# Minibinder mutations against a DivIVA domain-containing protein from Leucobacter

Target: MSARADLAQRIISQQFRTSKYSGRYDLGDVDAFLDDLAQQVGAGVPGDELARAAVQSRFKVMAWFRVGYLVDDVDDFIDELVQQLRSLPEASPHRDDQP

Starting binder: SKMKRLKAFRNLYYAAIYAAYDEVDASGLSDETKEILYDTIDEIYLTLNSIYPTLWIEISQEIEARRAAAGGGGADADADADAD

Co-folded model of the target and the binder:
């Protein structure tokens, strides 16, 4: 419960740098994915299922006049999330950490 | 129900923001005017996004505190964490 609540809160509170000029993802695509992910974490969906969804995530790259989230910031966070999702107790992928 | 209402509010402003983008796309306004409107819509969206996590965290912390204090049987007047 508290591990899942902590992760869901982390997902909801994550902020990304924005840009109109650099490679950037559509704000709505990223926000909608993370909202759904946080809700599923809190609801107890198996972590390995959520990690697979995060690995498969795709976001529209902005090419027009609209602001978006920097690709590098989003990609780095998603990579970190995959590891945390796999570490949730119900879906414990066995992996030695950080030698 | 507070969490369900917050989620409904976020879904509502998502729909409104995307409808606003669509209206600008379809408007026939000059490129210069469209760019100003897109910038304005972006700013509104980012402002709303700055508020949503604060409310989500506050509600989630209330739910956790009531569960820790009462083991699922709410002792506080507003402690209806399963009202959804």
């Amino acid at each position: 419960m508290s591990a899942r609540a902590d992760l869901a809160q982390r997902i909801i509170s994550q902020q990304f740098r924005t840009s109109k000029y650099s490679g950037r993802y559509d704000l709505g695509d990223v926000d909608a994915f993370l909202d759904d992910l946080a809700q599923q974490v809190g609801a107890g969906v198996p972590g390995d299922e959520l990690a697979r969804a995060a690995v498969q995530s795709r976001f529209k790259v902005m090419a027009w006049f609209r602001v978006g989230y920097l690709v590098d910031d989003v990609d780095d966070f998603i990579d970190e999330l995959v590891q945390q999702l796999r570490s949730l107790p119900e879906a414990s992928p066995h992996r030695d950490d950080q030698p | 129900s507070k969490m369900k209402r917050l989620k409904a509010f976020r879904n509502l402003y998502y729909a409104a923001i995307y409808a606003a983008y669509d209206e600008v796309d379809a408007s026939g306004l000059s490129d210069e005017t469209k760019e100003i409107l897109y910038d304005t819509i972006d700013e509104i969206y980012l402002t709303l996004n700055s508020i949503y996590p604060t409310l989500w965290i506050e509600i989630s912390q209330e739910i956790e505190a009531r569960r820790a204090a009462a083991g699922g049987g709410g002792a506080d007047a507003d402690a209806d964490a399963d009202a959804d």

Every structure and binding outcome here comes from computation, not experiment.

## Mutant 1

In the starting binder, the first parent, L46 rests against target T18 and N49 hydrogen-bonds to target D31. Which way do L46->M and N49->Q shift affinity?

Prediction: Downward; the parent stays. No reliable complex emerges. Both replacements are longer and more flexible, and may fit less well.

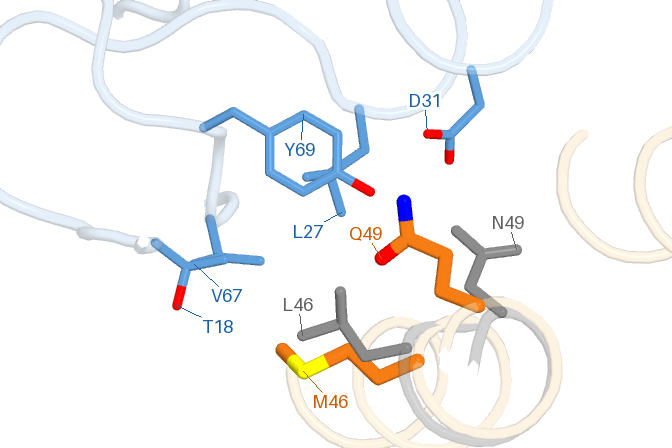
L46->M and N49->Q overlaid on the parent's pose near target T18 and D31, with old side chains gray, new ones orange and target residues blue. Each close-up shows one of several predicted models, with close polar atoms joined by dashes; the discussion ignores those that don't recur across predictions.

## Mutant 2

E35 grazes target F65, and N49 bonds to target D31. Are E35->Y and N49->R neutral for binding?

Prediction: No, beneficial; this becomes the parent. Y35 packs against target F65, while R49 forms salt bridges with target D31 and D35. Ring against ring and positive against negative both plausibly help.

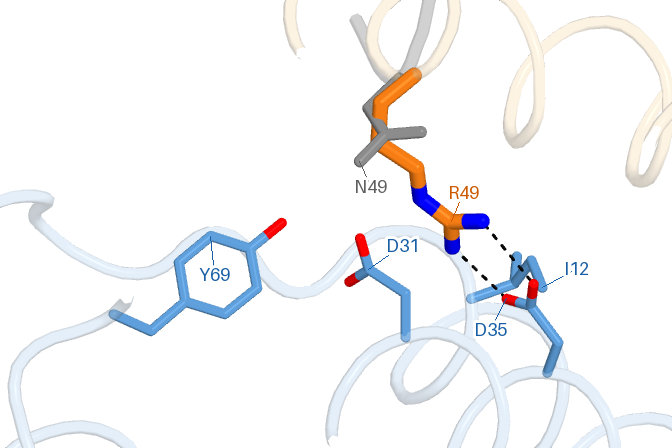
N49->R beside target D31 and D35.

## Mutant 3

Y21 leans on target R66, D39 pairs with target K20, W56 covers target A8, I12 and A38, and E64 skims the target's N-terminus. What would you expect from Y21->E, D39->Y, W56->M and E64->V?

Prediction: Much weaker binding. Placement becomes uncertain, perhaps because two packing rings and a salt bridge go together.

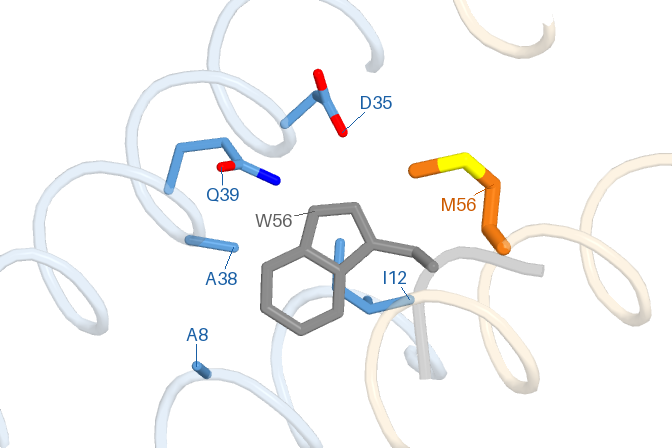
W56->M near target A8, I12 and A38.

## Mutant 4

Y35 packs on target F65 and D39 pairs with target K20; E64 and A83 only brush the target. Would you keep Y35->L, D39->Y, E64->V and A83->Y?

Prediction: Drop them; binding suffers. L35 still meets target F65, V64 has no stable contact, and Y83 engages target Q39. Y39 packs on target K20 and hydrogen-bonds to target Y21, which may not repay the lost salt bridge. D39->Y and E64->V permit a pose here, implicating Y21->E or W56->M in mutant 3.

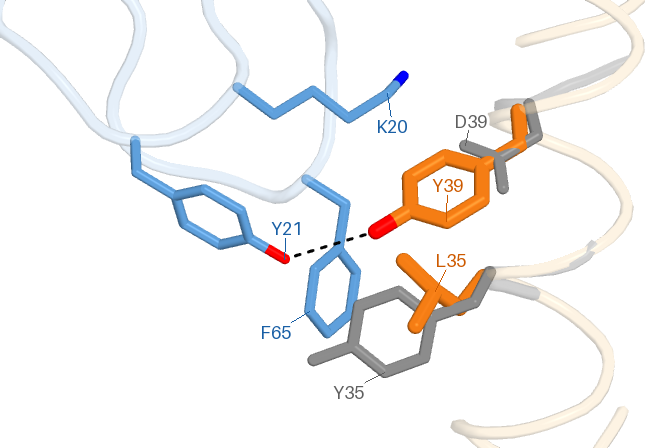
D39->Y and Y35->L beside target K20, Y21 and F65.

## Mutant 5

Y14 touches target A32, Y18 hydrogen-bonds to target D26 and the G28 backbone, Y35 meets target F65, and D84 is free. Do Y14->R, Y18->R, Y35->E and D84->Q gain affinity?

Prediction: No, it falls sharply, with no dependable pose. Despite the acidic surface nearby, arginine may be a poor substitute for flat rings lying against small residues.

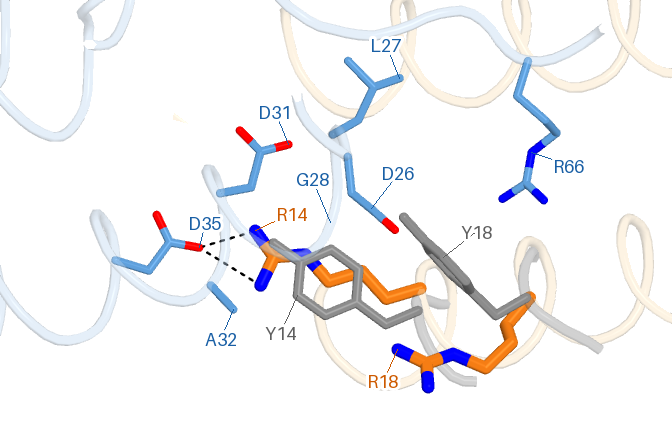
Y14->R and Y18->R near target D26, G28 and A32.

## Mutant 6

Y14 sits on target A32, and D39 pairs with target K20. In which direction do Y14->M and D39->E move affinity?

Prediction: Steeply downward. The binder finds no convincing position. Charge is conserved, so the missing ring or the longer acid may be responsible.

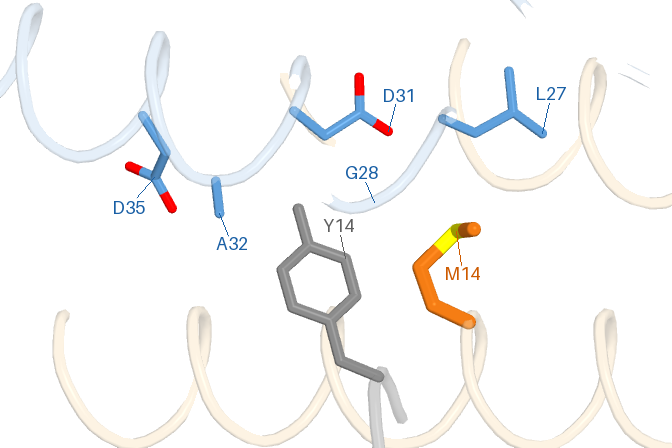
Y14->M near target G28 and A32.

## Mutant 7

Y21 contacts target R66 and P53 contacts target I12; A15 and T54 have no steady partners. Is combining A15->P, Y21->L, P53->A and T54->P neutral?

Prediction: No, highly beneficial; this is the new parent. L21 retains target R66, A53 only grazes target I12, and neither proline makes steady contact. Elsewhere, Y14 gains target G28, Y35 bonds to target K20, and W56 reaches target Q9. The proline changes may reseat the helices, but no mutation can be credited alone.

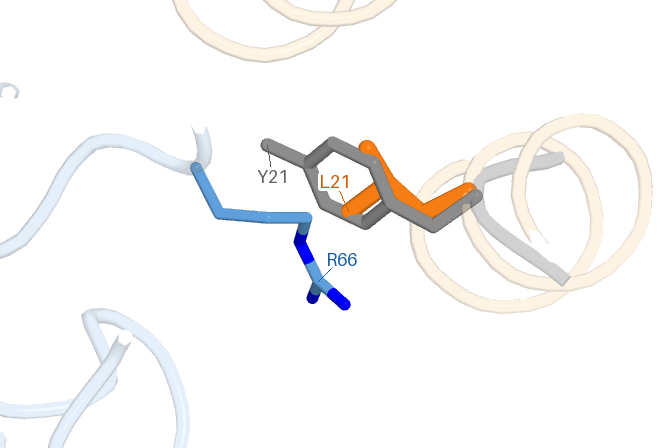
Y21->L beside target R66.

## Mutant 8

D39 pairs with target K20, Q61 brushes target M1 and Q9, E64 packs on target M1 and A5, and A81 is free. What should D39->E, Q61->L, E64->S and A81->T do?

Prediction: Expect far weaker binding, without a trustworthy pose. D39->E recurs from mutant 6, suggesting that the acid's length matters, though shortening E64 could also hurt.

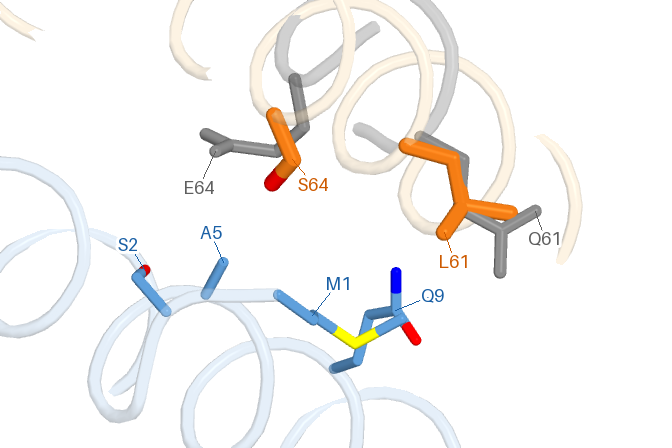
E64->S and Q61->L near target M1, A5 and Q9.

## Mutant 9

L21 packs on target R66, and Y52 skims target D35. Keep or drop L21->Q with Y52->H?

Prediction: Drop it; binding suffers badly. The pose is unresolved. As with glutamate earlier, a polar residue at 21 may pack poorly along the target arginine's hydrocarbon stem.

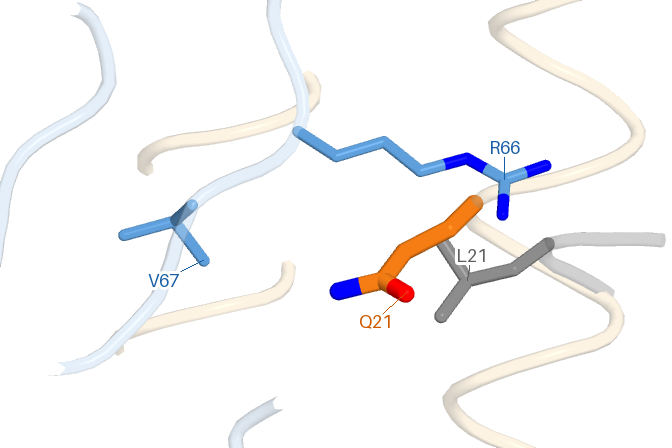
L21->Q near target R66 and V67.

## Mutant 10

Y14 touches target G28, D25 pairs with target R66, Y38 covers target F65 and R66, and L46 meets target T18 and L27. Do Y14->F, D25->E, Y38->G and L46->K improve affinity?

Prediction: No, they greatly reduce it. No firm complex forms. Glycine removes a ring and can weaken the helix, while lysine puts charge against a largely nonpolar patch.

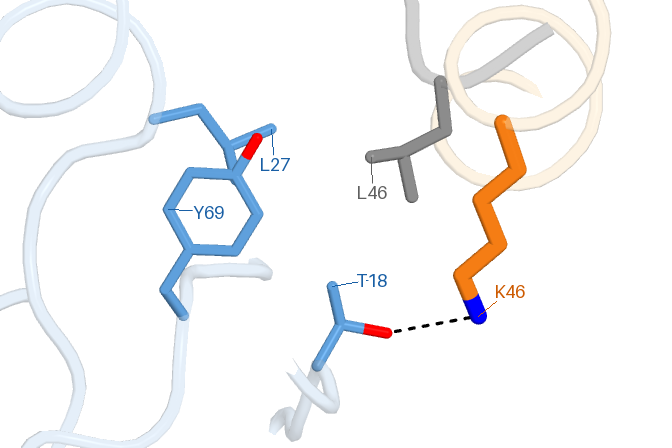
L46->K near target T18, L27 and Y69.

## Mutant 11

I57 packs on target Q9, I12 and S13, and S60 hydrogen-bonds to target Q9. Where do I57->T and S60->Q take affinity?

Prediction: Far downward. T57 retains only target Q9, and Q60 loses steady contact, although Y52 now packs on target D35. Glutamine may be too long to replace serine's bond, and threonine too polar for this spot.

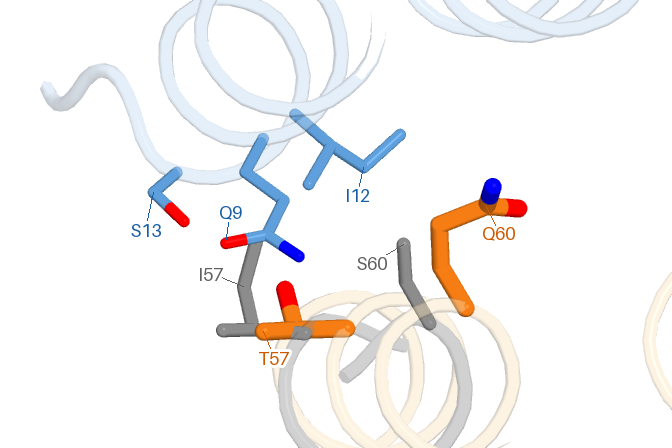
I57->T and S60->Q beside target Q9, I12 and S13.

## Mutant 12

L21 and D25 engage target R66, D39 pairs with target K20, and A81 is free. Are L21->Y, D25->E, D39->K and A81->V neutral together?

Prediction: No, severely detrimental, leaving no credible pose. Tyrosine at 21 was compatible with earlier poses, so repulsion between K39 and target K20 is a likelier cause.

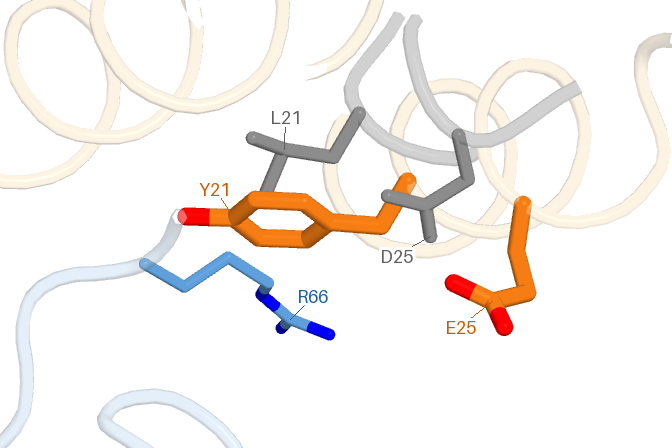
L21->Y and D25->E near target R66.

## Mutant 13

R10 and D25 form salt bridges with target D35 and R66, respectively. Y18 bonds to target D26 and G28, and E64 packs on target M1 and A5. What follows from R10->F, Y18->L, D25->E and E64->D?

Prediction: Much weaker binding. F10, L18 and E25 all lack steady contacts, D64 only grazes the target, and I57 loses target I12. The lost salt bridges and hydrogen bonds probably explain the drop.

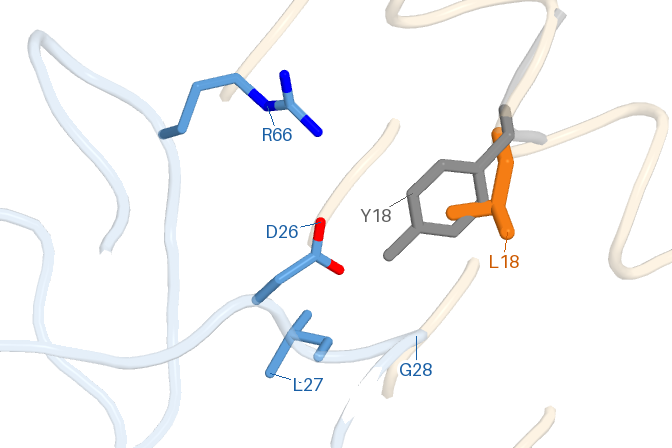
Y18->L near target D26 and G28.

## Mutant 14

L21 meets target R66, Y45 packs on target L27 and bonds to target D31, R49 bridges target D31 and D35, and A75 is free. Would you keep L21->Y, Y45->K, R49->V and A75->H?

Prediction: Drop them; binding is far worse. The pose is doubtful. Valine cannot pair with acids, and lysine probably cannot reproduce tyrosine's packing.

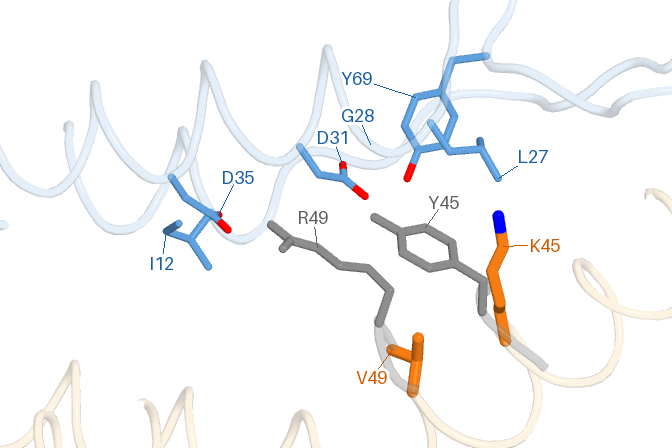
Y45->K and R49->V overlaid on the parent's pose near target L27, D31 and D35.

## Mutant 15

Y18 bonds to target D26 and G28, D25 pairs with target R66, D42 accepts a backbone hydrogen bond from target V67, and D84 brushes target Q39. Do Y18->L, D25->S, D42->N and D84->K raise affinity?

Prediction: No, it drops steeply, with no settled placement. Losing Y18's hydroxyl and the negative charge near target R66 may both contribute.

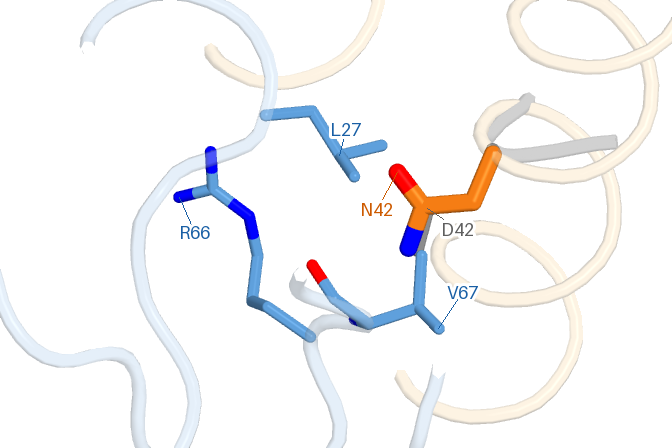
D42->N overlaid on the parent's pose near target R66 and V67.

## Mutant 16

I17 has no steady partner, while I57 touches target Q9, I12 and S13. Which way do I17->Y and I57->V shift affinity?

Prediction: Upward; this becomes the parent. Y17 grazes target L27, and V57 retains only target Q9. Y14 gains a backbone bond to target G28 and packing on target A32, while Y35 loses its bond to target K20. The mutated residues' own contacts do not explain the gain; better seating of Y14 might.

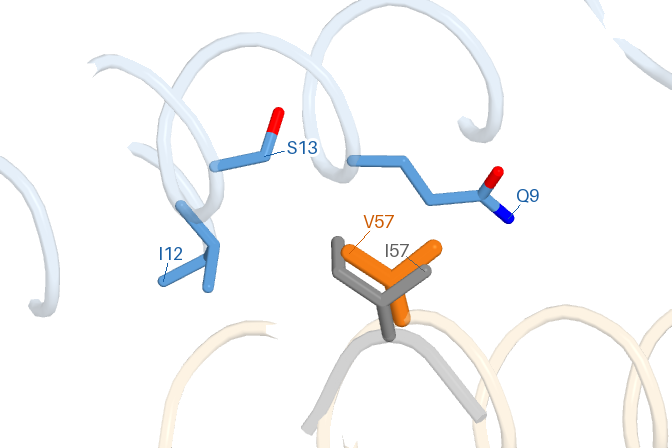
I57->V beside target Q9, I12 and S13.

## Mutant 17

D42 touches target V67, L46 meets target L27 and Y69, R49 bridges target D31 and D35, and W56 covers target A8, Q9 and I12. Is the set D42->G, L46->K, R49->Y and W56->Y neutral?

Prediction: No, strongly detrimental. No reliable pose remains, plausibly because charge pairing and hydrophobic packing are disrupted together.

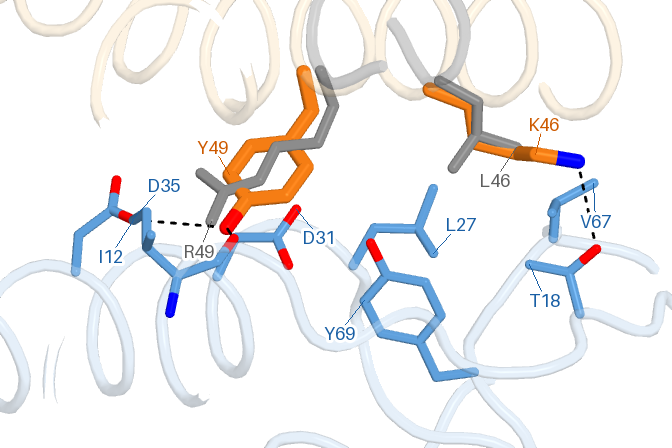
R49->Y and L46->K near target L27, D31, D35 and Y69.

## What the target wants

The best design is mutant 16, predicted to bind far better than the start. It carries A15->P, I17->Y, Y21->L, E35->Y, N49->R, P53->A, T54->P and I57->V.

Final binder: SKMKRLKAFRNLYYPAYYAALDEVDASGLSDETKYILYDTIDEIYLTLRSIYAPLWVEISQEIEARRAAAGGGGADADADADAD

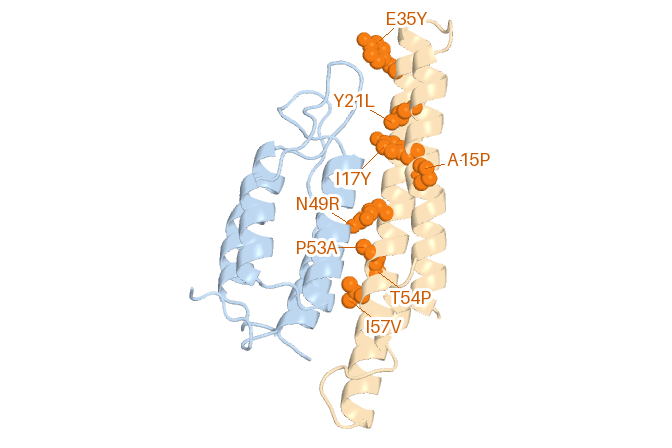
The final complex, with the target pale blue, the binder pale orange and side chains changed from the start as orange spheres.

The predictions favor arginines at binder positions 10 and 49 facing the target's acidic D31/D35 patch, and aspartate at 39 opposite target K20. Tyrosines at 14, 18 and 45 combine packing with hydrogen bonds around target D26 to A32.

Hydrophobic packing is favored from Y35 on target W64 and F65, L46 on target L27 and Y69, and W56 on target A8 and I12. Binder D42 rests on target V67, and a small hydrogen-bonding serine at 60 suits target Q9, with V57, Q61 and E64 completing that end.

The predictions disfavor polar residues at binder position 21, lysine at 46, replacing the interface rings, and lengthening D25 or D39. Since every mutant combines mutations, these single-position preferences remain inferences.